The target is an EVE domain-containing protein from Halobacteria, and the chain studied here may be only one domain of it. EVE domains belong to a wider family of folds associated with recognizing modified bases in nucleic acids.

Target sequence: MTQDLFRITVDEPNYGQLLASPPTDTLFDKANFSTQQGARLWAQKSNEKGQKLYDTMKPGDGLLFYKVKRGIADDEQLYVGVGRVGEKHRLTEAQAETFFRTSVATLAYTVTDFQPIRKPVKEIETILGYSSYPQSSHRVVDNRYNTIDEVLQKLSQ

The site combines a greasy patch with a more polar rim. The patch includes Leu18, Leu41, Leu91 and Phe99, with the small Ala39 close by. Around it lie Glu87 and His89 on one strand, Thr110 on another, and Gln95 and Thr98 on a helix. A long loop region, from about Ser21 to Arg40, supplies Phe33, Ser34 and several exposed backbone groups.

The binder is a minibinder, a small helical protein of 76 residues.

Starting binder sequence: MEPLYSAEEIRQMRDELRRGELSPLVAAIMAEMKLQIILREAGASDPEVRRRVRRLARKIRRASSGDELIDVLEDQ

Co-folded model of the target and the binder:
């Protein structure tokens, strides 16, 4: 089965609360953001673009999380996490509002094997051949990488 | 003392689990994520909330079924 790779935008309040501050590690005084629990959830907005992206996601697909400029200092555009798509689940609008502070972020999926990273945008230029970060979440065309494991390993170093 | 989960939230989660619309794993993740939000919003300034959240999080992680998870949330 062919796995896909996605670059996923994150916003600061939700990234810090939901991905970077994992319930397991924060609640139990651990700084390990690794794969011990599927205690992390992310979501796409239920608009047409978000739905199309979500429909292509499959368990095991690779995820590269990056902060857009408005959520961080201007010169620190960074890749901030890596992981894998786990189980997809549609949230109610009320749940989306609770977790993501917007009722349209209903297209949720668990994130497994999450590892926080701190890599400048230029790492992507070296690994995937892009000249810039994307404006919105998207699937990486498969001719940009050999295997997902190779990409995620290079970014986790 | 205020409940960490409302009766309506628990009832809705129970219904979704019983209808097969929500897996026990995802339900547990969602329950823990709400505790993380509560902890960040209230736990730093309220040791009682922090203690309640830590106790409940441990019980959620030990739950082995959707029904056990609901029992844990009801016994918050």
């Amino acid at each position: 089965m062919t796995q896909d790779l996605f670059r996923i935008t994150v916003d600061e309040p939700n990234y810090g609360q939901l991905l970077a501050s994992p319930p397991t590690d924060t609640l139990f005084d651990k700084a390990n953001f690794s794969t011990q629990q599927g205690a992390r959830l992310w979501a796409q907005k239920s608009n047409e673009k978000g739905q199309k992206l979500y429909d292509t996601m499959k368990p095991g697909d690779g995820l590269l999380f990056y902060k857009v400029k408005r959520g961080i200092a201007d010169d620190e555009q960074l890749y901030v996490g890596v992981g894998r798509v786990g189980e997809k689940h549609r949230l109610t609008e009320a749940q989306a509002e609770t977790f993501f502070r917007t009722s349209v972020a209903t297209l949720a999926y668990t994130v497994t094997d999450f590892q926080p990273i701190r890599k400048p945008v230029k790492e992507i230029e070296t690994i995937l051949g892009y000249s810039s970060y994307p404006q919105s979440s998207h699937r990486v065309v498969d001719n940009r990488y050999n295997t997902i494991d190779e990409v995620l390993q290079k970014l986790s170093q | 003392m205020e409940p960490l989960y409302s009766a309506e939230e628990i009832r809705q989660m129970r219904d979704e689990l019983r209808r097969g619309e929500l897996s026990p794993l995802v339900a547990a993740i969602m329950a823990e994520m709400k505790l993380q939000i509560i902890l960040r919003e209230a736990g730093a300034s309220d040791p009682e909330v922090r203690r309640r959240v830590r106790r409940l999080a441990r019980k959620i992680r030990r739950a082995s079924s959707g029904d056990e998870l609901i029992d844990v949330l009801e016994d918050q």

Its second helix does most of the work. In the starting model, binder residues Ile29, Met30, Met33 and Ile37 pack against the target, while Gln36 and Arg40 hydrogen-bond near one end of the site. The loop before the helix places Glu21, Leu22 and Ser23 beside target residues Glu87 and His89.

Everything said here about structure and binding was computed; none of it was measured at the bench. Each variant carried one change and was compared with the best design so far, which was replaced only when a variant was predicted to do better.

## Variant 1: Ser23 to Glu

This change, in the loop before helix 2, gave weaker predicted binding than the starting design. Ser23 had hydrogen-bonded to the target's Glu87. Glu23 packed against His89 instead, and the whole binder shifted. Binder residue Glu21 exchanged its backbone hydrogen bond to His89 for one to Gln95, and Leu22 lost its packing on His89. A likely reason is charge: a second acid beside Glu87 would be repelled, whereas a small neutral hydroxyl is not. The starting design was kept.

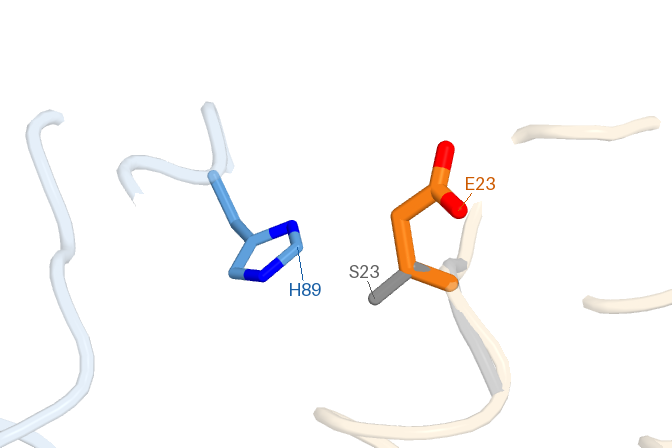
Close-up of Ser23 to Glu, with the old side chain in gray, the new one in orange and target residue His89 in blue, the old binder laid onto the new pose. Dashes in these pictures mark polar contacts in a single prediction; a bond that most other predictions lack is treated as absent in the text.

## Variant 2: Lys34 to Val

With this change on helix 2, the design became far less likely to bind, by the model. Lys34 had only grazed the target's Phe99, so little direct contact was at stake. Even so, the prediction with Val34 did not settle on a trustworthy arrangement of the two proteins. The contacts do not explain so large a drop, and the starting design remained the best so far.

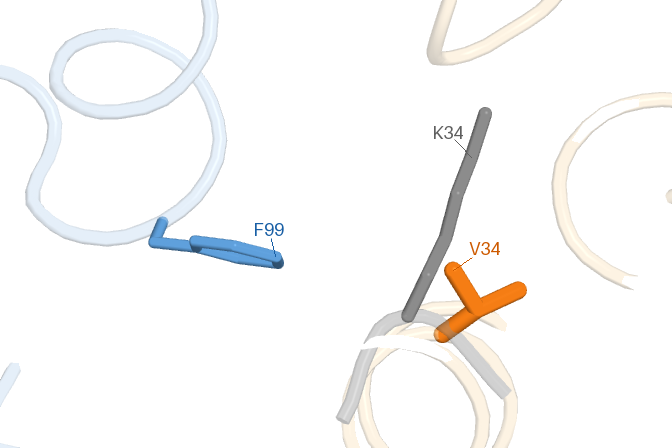
Close-up of Lys34 to Val, with target residue Phe99 drawn.

## Variant 3: Ile29 to Tyr

Predicted binding was weaker with tyrosine at this helix 2 position. Ile29 had packed on the target's Ala39 and Thr110. Tyr29 kept both contacts, added Arg40 and Leu41, and formed a side-chain hydrogen bond to the backbone of Arg40. The binder moved, however, and its own Arg40 lost a hydrogen bond to the backbone of the target's Gly16. More contacts did not mean a better prediction here; the larger side chain may simply have been too big for its surroundings. The best design so far did not change.

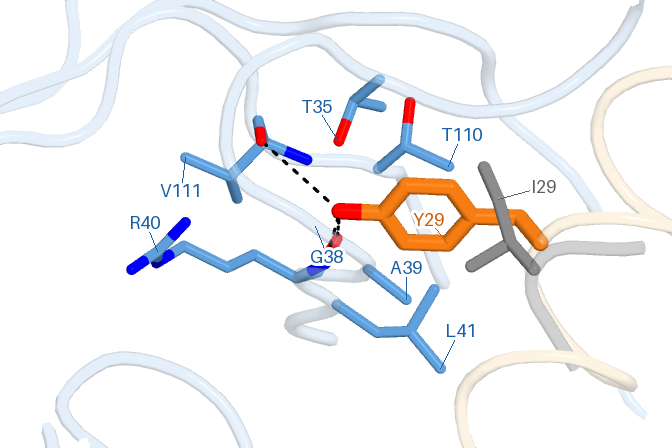
Close-up of Ile29 to Tyr, with target residues Thr35, Gly38, Ala39, Arg40, Leu41, Thr110 and Val111 drawn.

## Variant 4: Leu22 to Trp

Tryptophan in the loop before helix 2 made predicted binding far weaker. Leu22 had packed on the target's His89. With Trp22 the model could not place the binder with any confidence, so there are no dependable new contacts to describe. The much greater bulk of tryptophan is a plausible cause. Leu22 stayed in the best design so far.

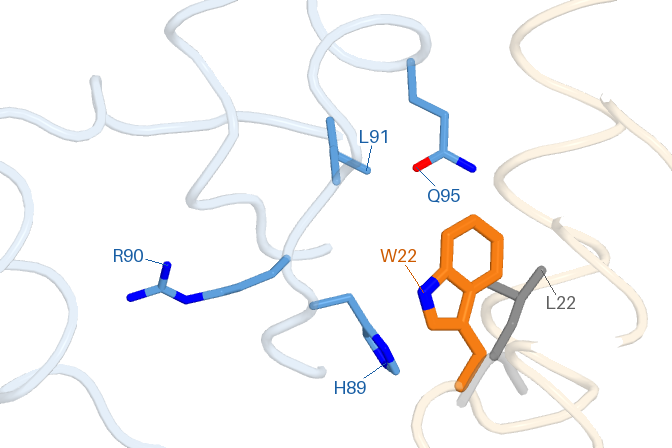
Close-up of Leu22 to Trp, with target residues His89, Arg90, Leu91 and Gln95 drawn.

## Variant 5: Leu22 to Tyr

A smaller aromatic residue at the same position was also less likely to bind, by the model, though the fall was not as severe as with tryptophan. Tyr22 still packed on His89, as Leu22 had, but the binder shifted around it. Ser23 gained a backbone hydrogen bond to Glu87, while Glu21 lost its own to His89 and Met30 lost its packing on Leu91 and Gln95. Both aromatic residues tried here scored below leucine, which suggests that the extra size is poorly accommodated. The starting design was still the one to beat.

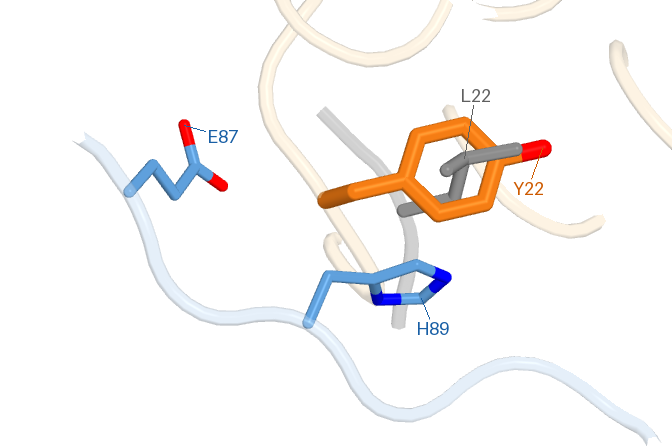
Close-up of Leu22 to Tyr, with target residues Glu87 and His89 drawn.

## Variant 6: Ile29 to Thr

Threonine at position 29 gave weaker predicted binding. It is smaller than isoleucine and carries a hydroxyl group. Thr29 still packed on the target's Ala39 and Thr110 and also reached Leu41. The pose shifted, bringing helix 1 closer: binder residues Leu4, Tyr5 and Glu9 made new contacts with Thr98, Gln95 and Thr92 respectively. In exchange, Met30 lost Leu91 and Arg40 lost its bond to the backbone of Gly16. The polar hydroxyl may suit this packed position less well than a purely greasy side chain. The change was not carried forward.

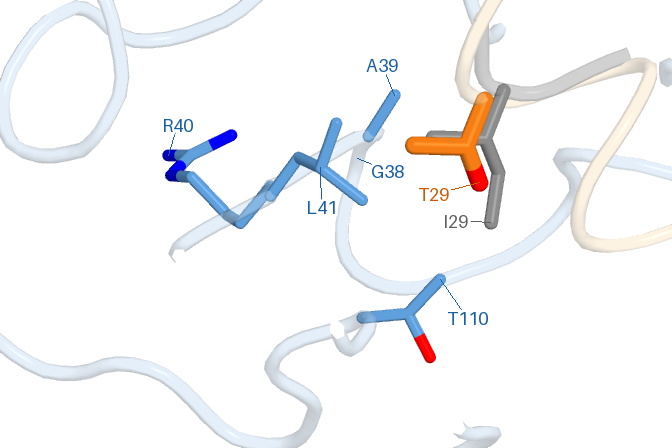
Close-up of Ile29 to Thr, with target residues Gly38, Ala39, Arg40, Leu41 and Thr110 drawn.

## Variant 7: Ile29 to Phe

Phenylalanine at position 29 also lowered predicted binding. Like tyrosine, Phe29 packed on Ala39, Arg40, Leu41 and Thr110, but without a hydroxyl group. Nearby, Met30 reached His89, Glu32 reached Phe28 and Lys34 reached Phe99. The backbone bond from Glu21 to His89 disappeared, as did the bond from the binder's Arg40 to Gly16. Since both aromatic residues fell short with or without the hydroxyl, size is the likelier problem for them. Ile29 was retained.

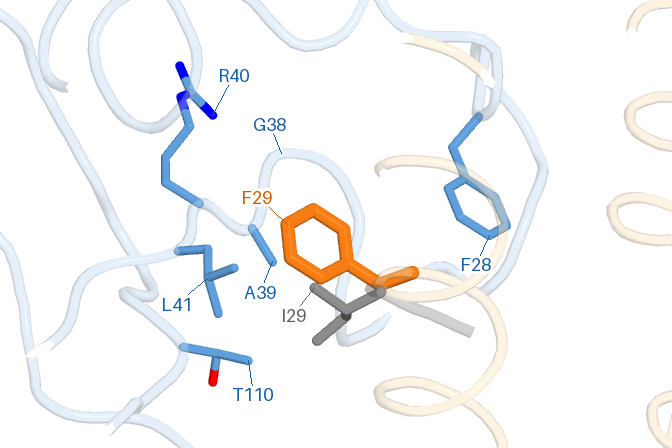
Close-up of Ile29 to Phe, with target residues Phe28, Gly38, Ala39, Arg40, Leu41 and Thr110 drawn.

## Variant 8: Met30 to Phe

This change in the middle of helix 2 was predicted to bind less well. Met30 had packed on the target's Leu91, Gln95 and Phe99. Phe30 held on to Leu91 and Phe99, gave up Gln95, and picked up Leu41 and His89. Met33 and Ile37 each gained a contact, while Val26 lost His89 and Arg40 lost Gly16. The site is greasy enough to welcome phenylalanine in principle, but a bulky, rigid ring may fit less comfortably than methionine. The best design so far kept Met30.

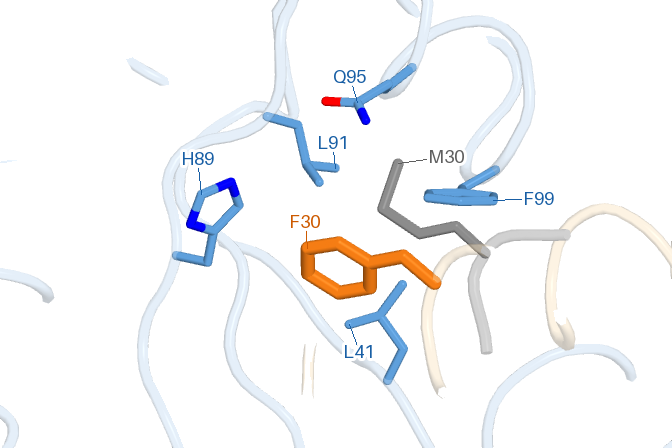
Close-up of Met30 to Phe, with target residues Leu41, His89, Leu91, Gln95 and Phe99 drawn.

## Variant 9: Ile37 to Leu

Here predicted binding was essentially unchanged. Ile37, toward the later part of helix 2, had packed on the target's Phe99. Leu37 did the same and added Gln17. The two side chains are equally greasy and the same size, so it is reasonable that the model barely distinguished them. With no clear gain, isoleucine stayed.

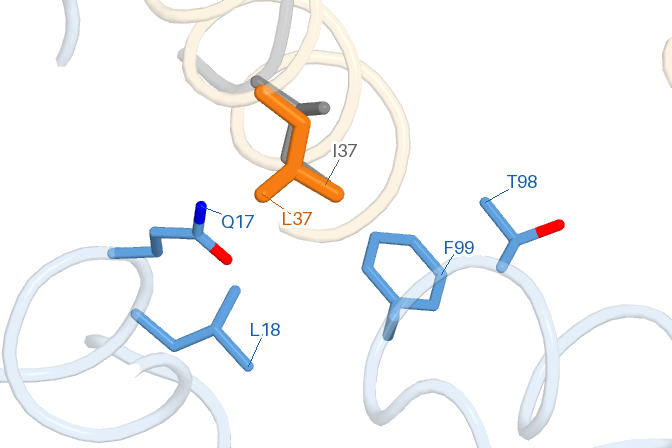
Close-up of Ile37 to Leu, with target residues Gln17, Leu18, Thr98 and Phe99 drawn.

## Variant 10: Glu16 to Lys

Reversing the charge at this helix 1 position made the design far less likely to bind, by the model. Glu16 had made only light contact with the target's Thr92 and Gln95, and with Lys16 no reliable pose emerged. Such slight contacts cannot account for so large an effect, and the model gives no clear reason. The starting design was again kept.

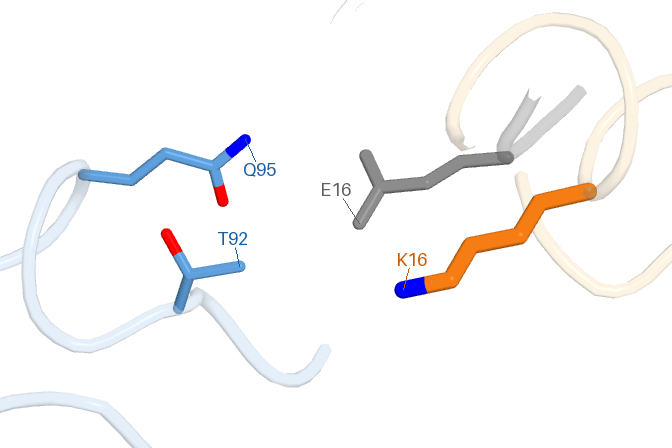
Close-up of Glu16 to Lys, with target residues Thr92 and Gln95 drawn.

## Variant 11: Ile37 to Ser

Serine at position 37 weakened predicted binding. Where Ile37 had packed on Phe99, Ser37 made no lasting contact with the target. Lys34 moved onto Phe99, but Met30 lost Leu91 and Arg40 lost its bond to Gly16. Serine is small and polar, so it probably cannot replace the greasy contact that isoleucine and leucine both provide beside Phe99. The best design so far was unaltered.

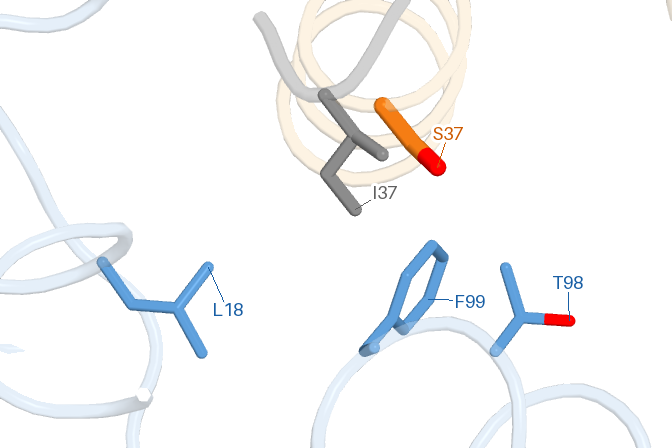
Close-up of Ile37 to Ser, with target residues Leu18, Thr98 and Phe99 drawn.

## Variant 12: Arg40 to Met

The prediction hardly moved with this change near the end of helix 2. Arg40 had hydrogen-bonded to Ser21 and to the backbone of Gly16 while packing on Gln17. Met40 kept only the packing on Gln17. Two hydrogen bonds were therefore lost at little apparent cost, perhaps because methionine's long, greasy chain made up for them. This also cautions against blaming the earlier weaker variants on the loss of the Gly16 bond alone. Arg40 stayed in place.

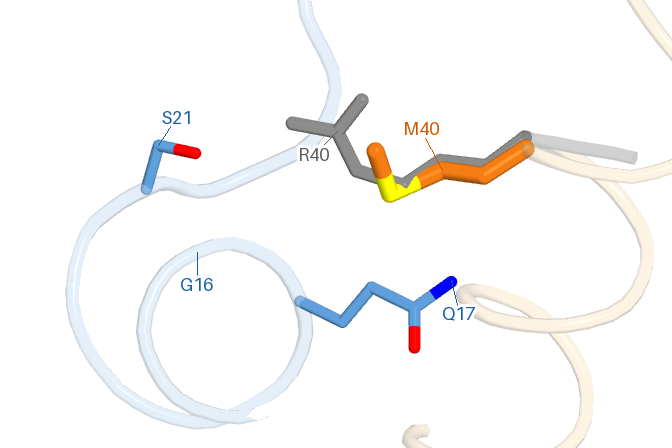
Close-up of Arg40 to Met, with target residues Gly16, Gln17 and Ser21 drawn.

## Variant 13: Leu25 to His

This change at the start of helix 2 gave far stronger predicted binding, and the variant became the best design so far. Leu25 had made no lasting contact with the target. His25 came close enough to touch Glu87 lightly, and the binder settled into a shifted pose. A polar side chain that can carry positive charge is a sensible neighbor for an acid. Still, so light a contact does not fully explain so large a gain.

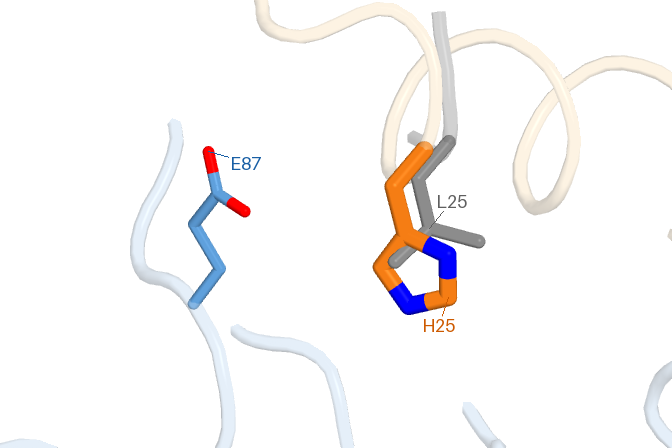
Close-up of Leu25 to His, with target residue Glu87 drawn.

## Variant 14: Gln36 to Glu

Measured against the design carrying His25, this helix 2 change was predicted to bind more weakly. Gln36 had lain lightly against the target's Gln17, Ser21, Pro22 and Pro23. Glu36 touched only Gln17, although the binder's Arg40 gained a hydrogen bond to that residue's backbone. Glutamate is close to glutamine in size, so the added negative charge is the likeliest reason for the poorer result among these neutral neighbors. The His25 design remained the best so far.

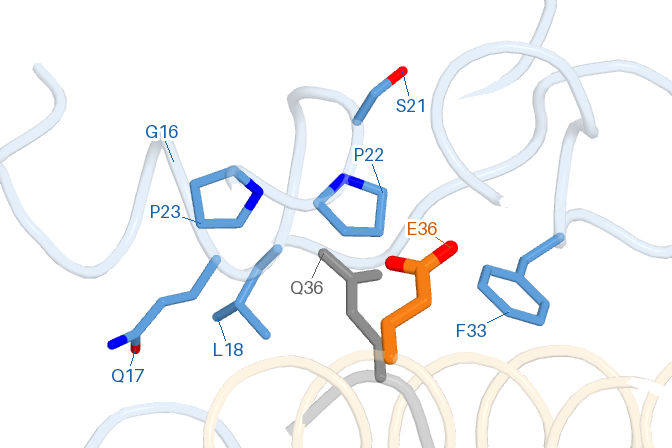
Close-up of Gln36 to Glu, with target residues Gly16, Gln17, Leu18, Ser21, Pro22, Pro23 and Phe33 drawn.

## Variant 15: Ile29 to Val

Made on the His25 design, this change brought stronger predicted binding and became the new best design so far. Val29 kept the packing on Ala39 and Thr110 and added Ser34. The pose shifted again: Pro24 now packed on Phe33, and the His25 side chain hydrogen-bonded to Thr110 and to the backbone of Phe33. Glu21 lost its backbone bond to His89, evidently without spoiling the prediction. Valine is slightly smaller than isoleucine but just as greasy, which may have let the helix sit better.

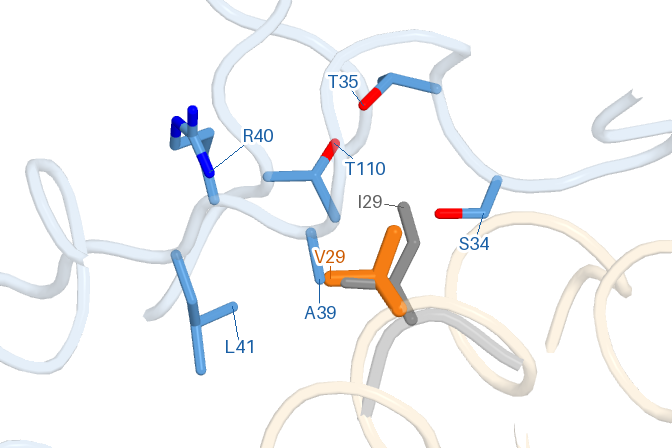
Close-up of Ile29 to Val, with target residues Ser34, Thr35, Ala39, Arg40, Leu41 and Thr110 drawn.

## Variant 16: Glu32 to Ile

Tried on the design with His25 and Val29, this helix 2 change left predicted binding far weaker. Glu32 had hydrogen-bonded to the target's Ser34; Ile32 packed on Phe28 instead. Tyr5, Val29 and Leu35 gained greasy contacts, but Met33 lost Ala39, Lys34 lost Phe99 and Ile37 lost Gln17. Isoleucine cannot form the side-chain hydrogen bond that glutamate made to Ser34, which probably accounts for part of the drop. Glu32 was kept.

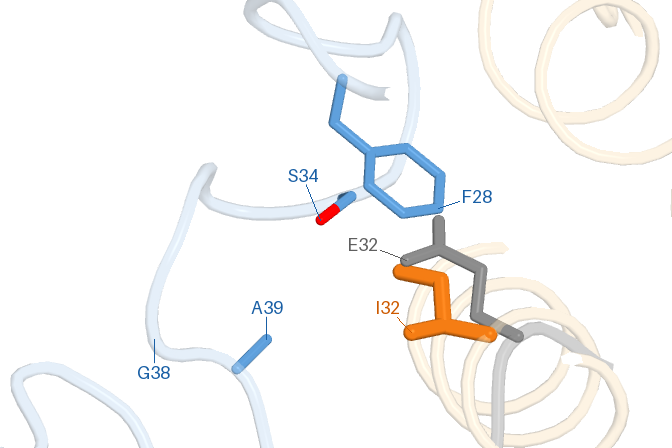
Close-up of Glu32 to Ile, with target residues Phe28, Ser34, Gly38 and Ala39 drawn.

## Variant 17: Met30 to Leu

Leucine at position 30 left predicted binding about where it was. Met30 had packed on Leu91, Gln95 and Phe99; Leu30 exchanged Gln95 for Leu41 and kept the other two, while Lys34 lost its contact with Phe99. One compact greasy side chain had replaced another, which fits the lack of any clear difference. The design with His25 and Val29 was still the best so far.

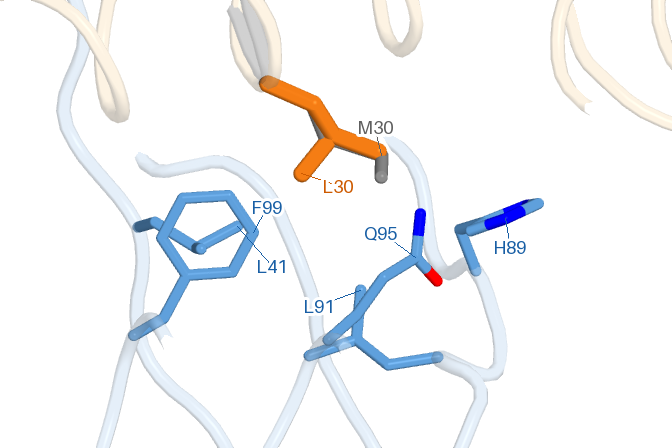
Close-up of Met30 to Leu, with target residues Leu41, His89, Leu91, Gln95 and Phe99 drawn.

## Variant 18: Met33 to Leu

Again the model saw no real difference. Met33 had packed on Leu18, Ala39, Arg40 and Phe99. Leu33 preserved all four contacts and added Leu41, though Lys34 once more lost Phe99. Both side chains are greasy and of similar size, so either seems to serve in this patch. Met33 was retained.

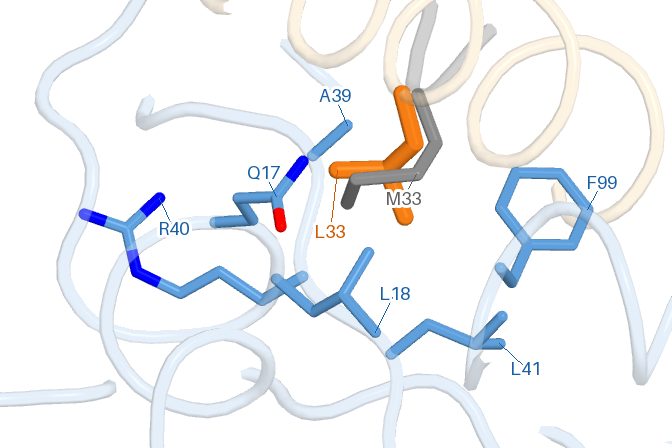
Close-up of Met33 to Leu, with target residues Gln17, Leu18, Ala39, Arg40, Leu41 and Phe99 drawn.

## The best design and what this target wants

The best design overall was the one from variant 15, which differs from the start by Leu25 to His and Ile29 to Val. Its predicted binding is far stronger than the starting design's, and its modelled interface is confident.

Final binder sequence: MEPLYSAEEIRQMRDELRRGELSPHVAAVMAEMKLQIILREAGASDPEVRRRVRRLARKIRRASSGDELIDVLEDQ

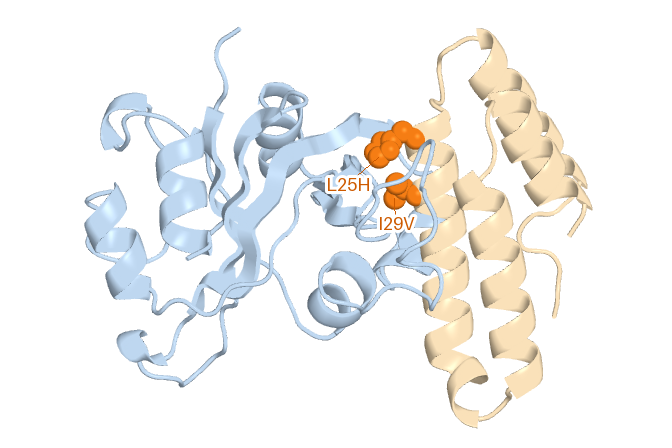
The whole final complex, with the target in pale blue, the binder in pale orange and the side chains that differ from the start shown as orange spheres.

The predictions favor a binder whose second helix lays a greasy face on the target. Positions 30, 33 and 37 meet the patch around Leu18, Leu91 and Phe99. Methionine and leucine did equally well at 30 and 33, as did isoleucine and leucine at 37. Phenylalanine at 30 and serine at 37 were both predicted to be worse.

Position 29, facing Ala39 and Thr110, seems to want a side chain that is both compact and greasy. Valine did best, while tyrosine, phenylalanine and threonine fell below isoleucine. Those three were tested before His25 was present, so the comparison with valine is not perfectly matched.

Around the rim, polar side chains matter more. Histidine at 25 is favored near Glu87, Thr110 and the backbone of Phe33, and Glu32 pairs well with Ser34. Neutral residues look preferable at 23, close to Glu87, and at 36, near Ser21. Leucine at 22 is favored over the larger aromatic residues beside His89. Position 40 is more forgiving, since arginine and methionine scored alike.

Lys34 and Glu16 are best left alone when making similar changes: replacing them with valine and lysine, respectively, badly damaged the prediction for reasons the contacts do not reveal. The broader lesson is that counting contacts is not enough. Several variants gained new ones and were still predicted to bind less well, so the size, charge and polarity of each side chain need to match its immediate surroundings.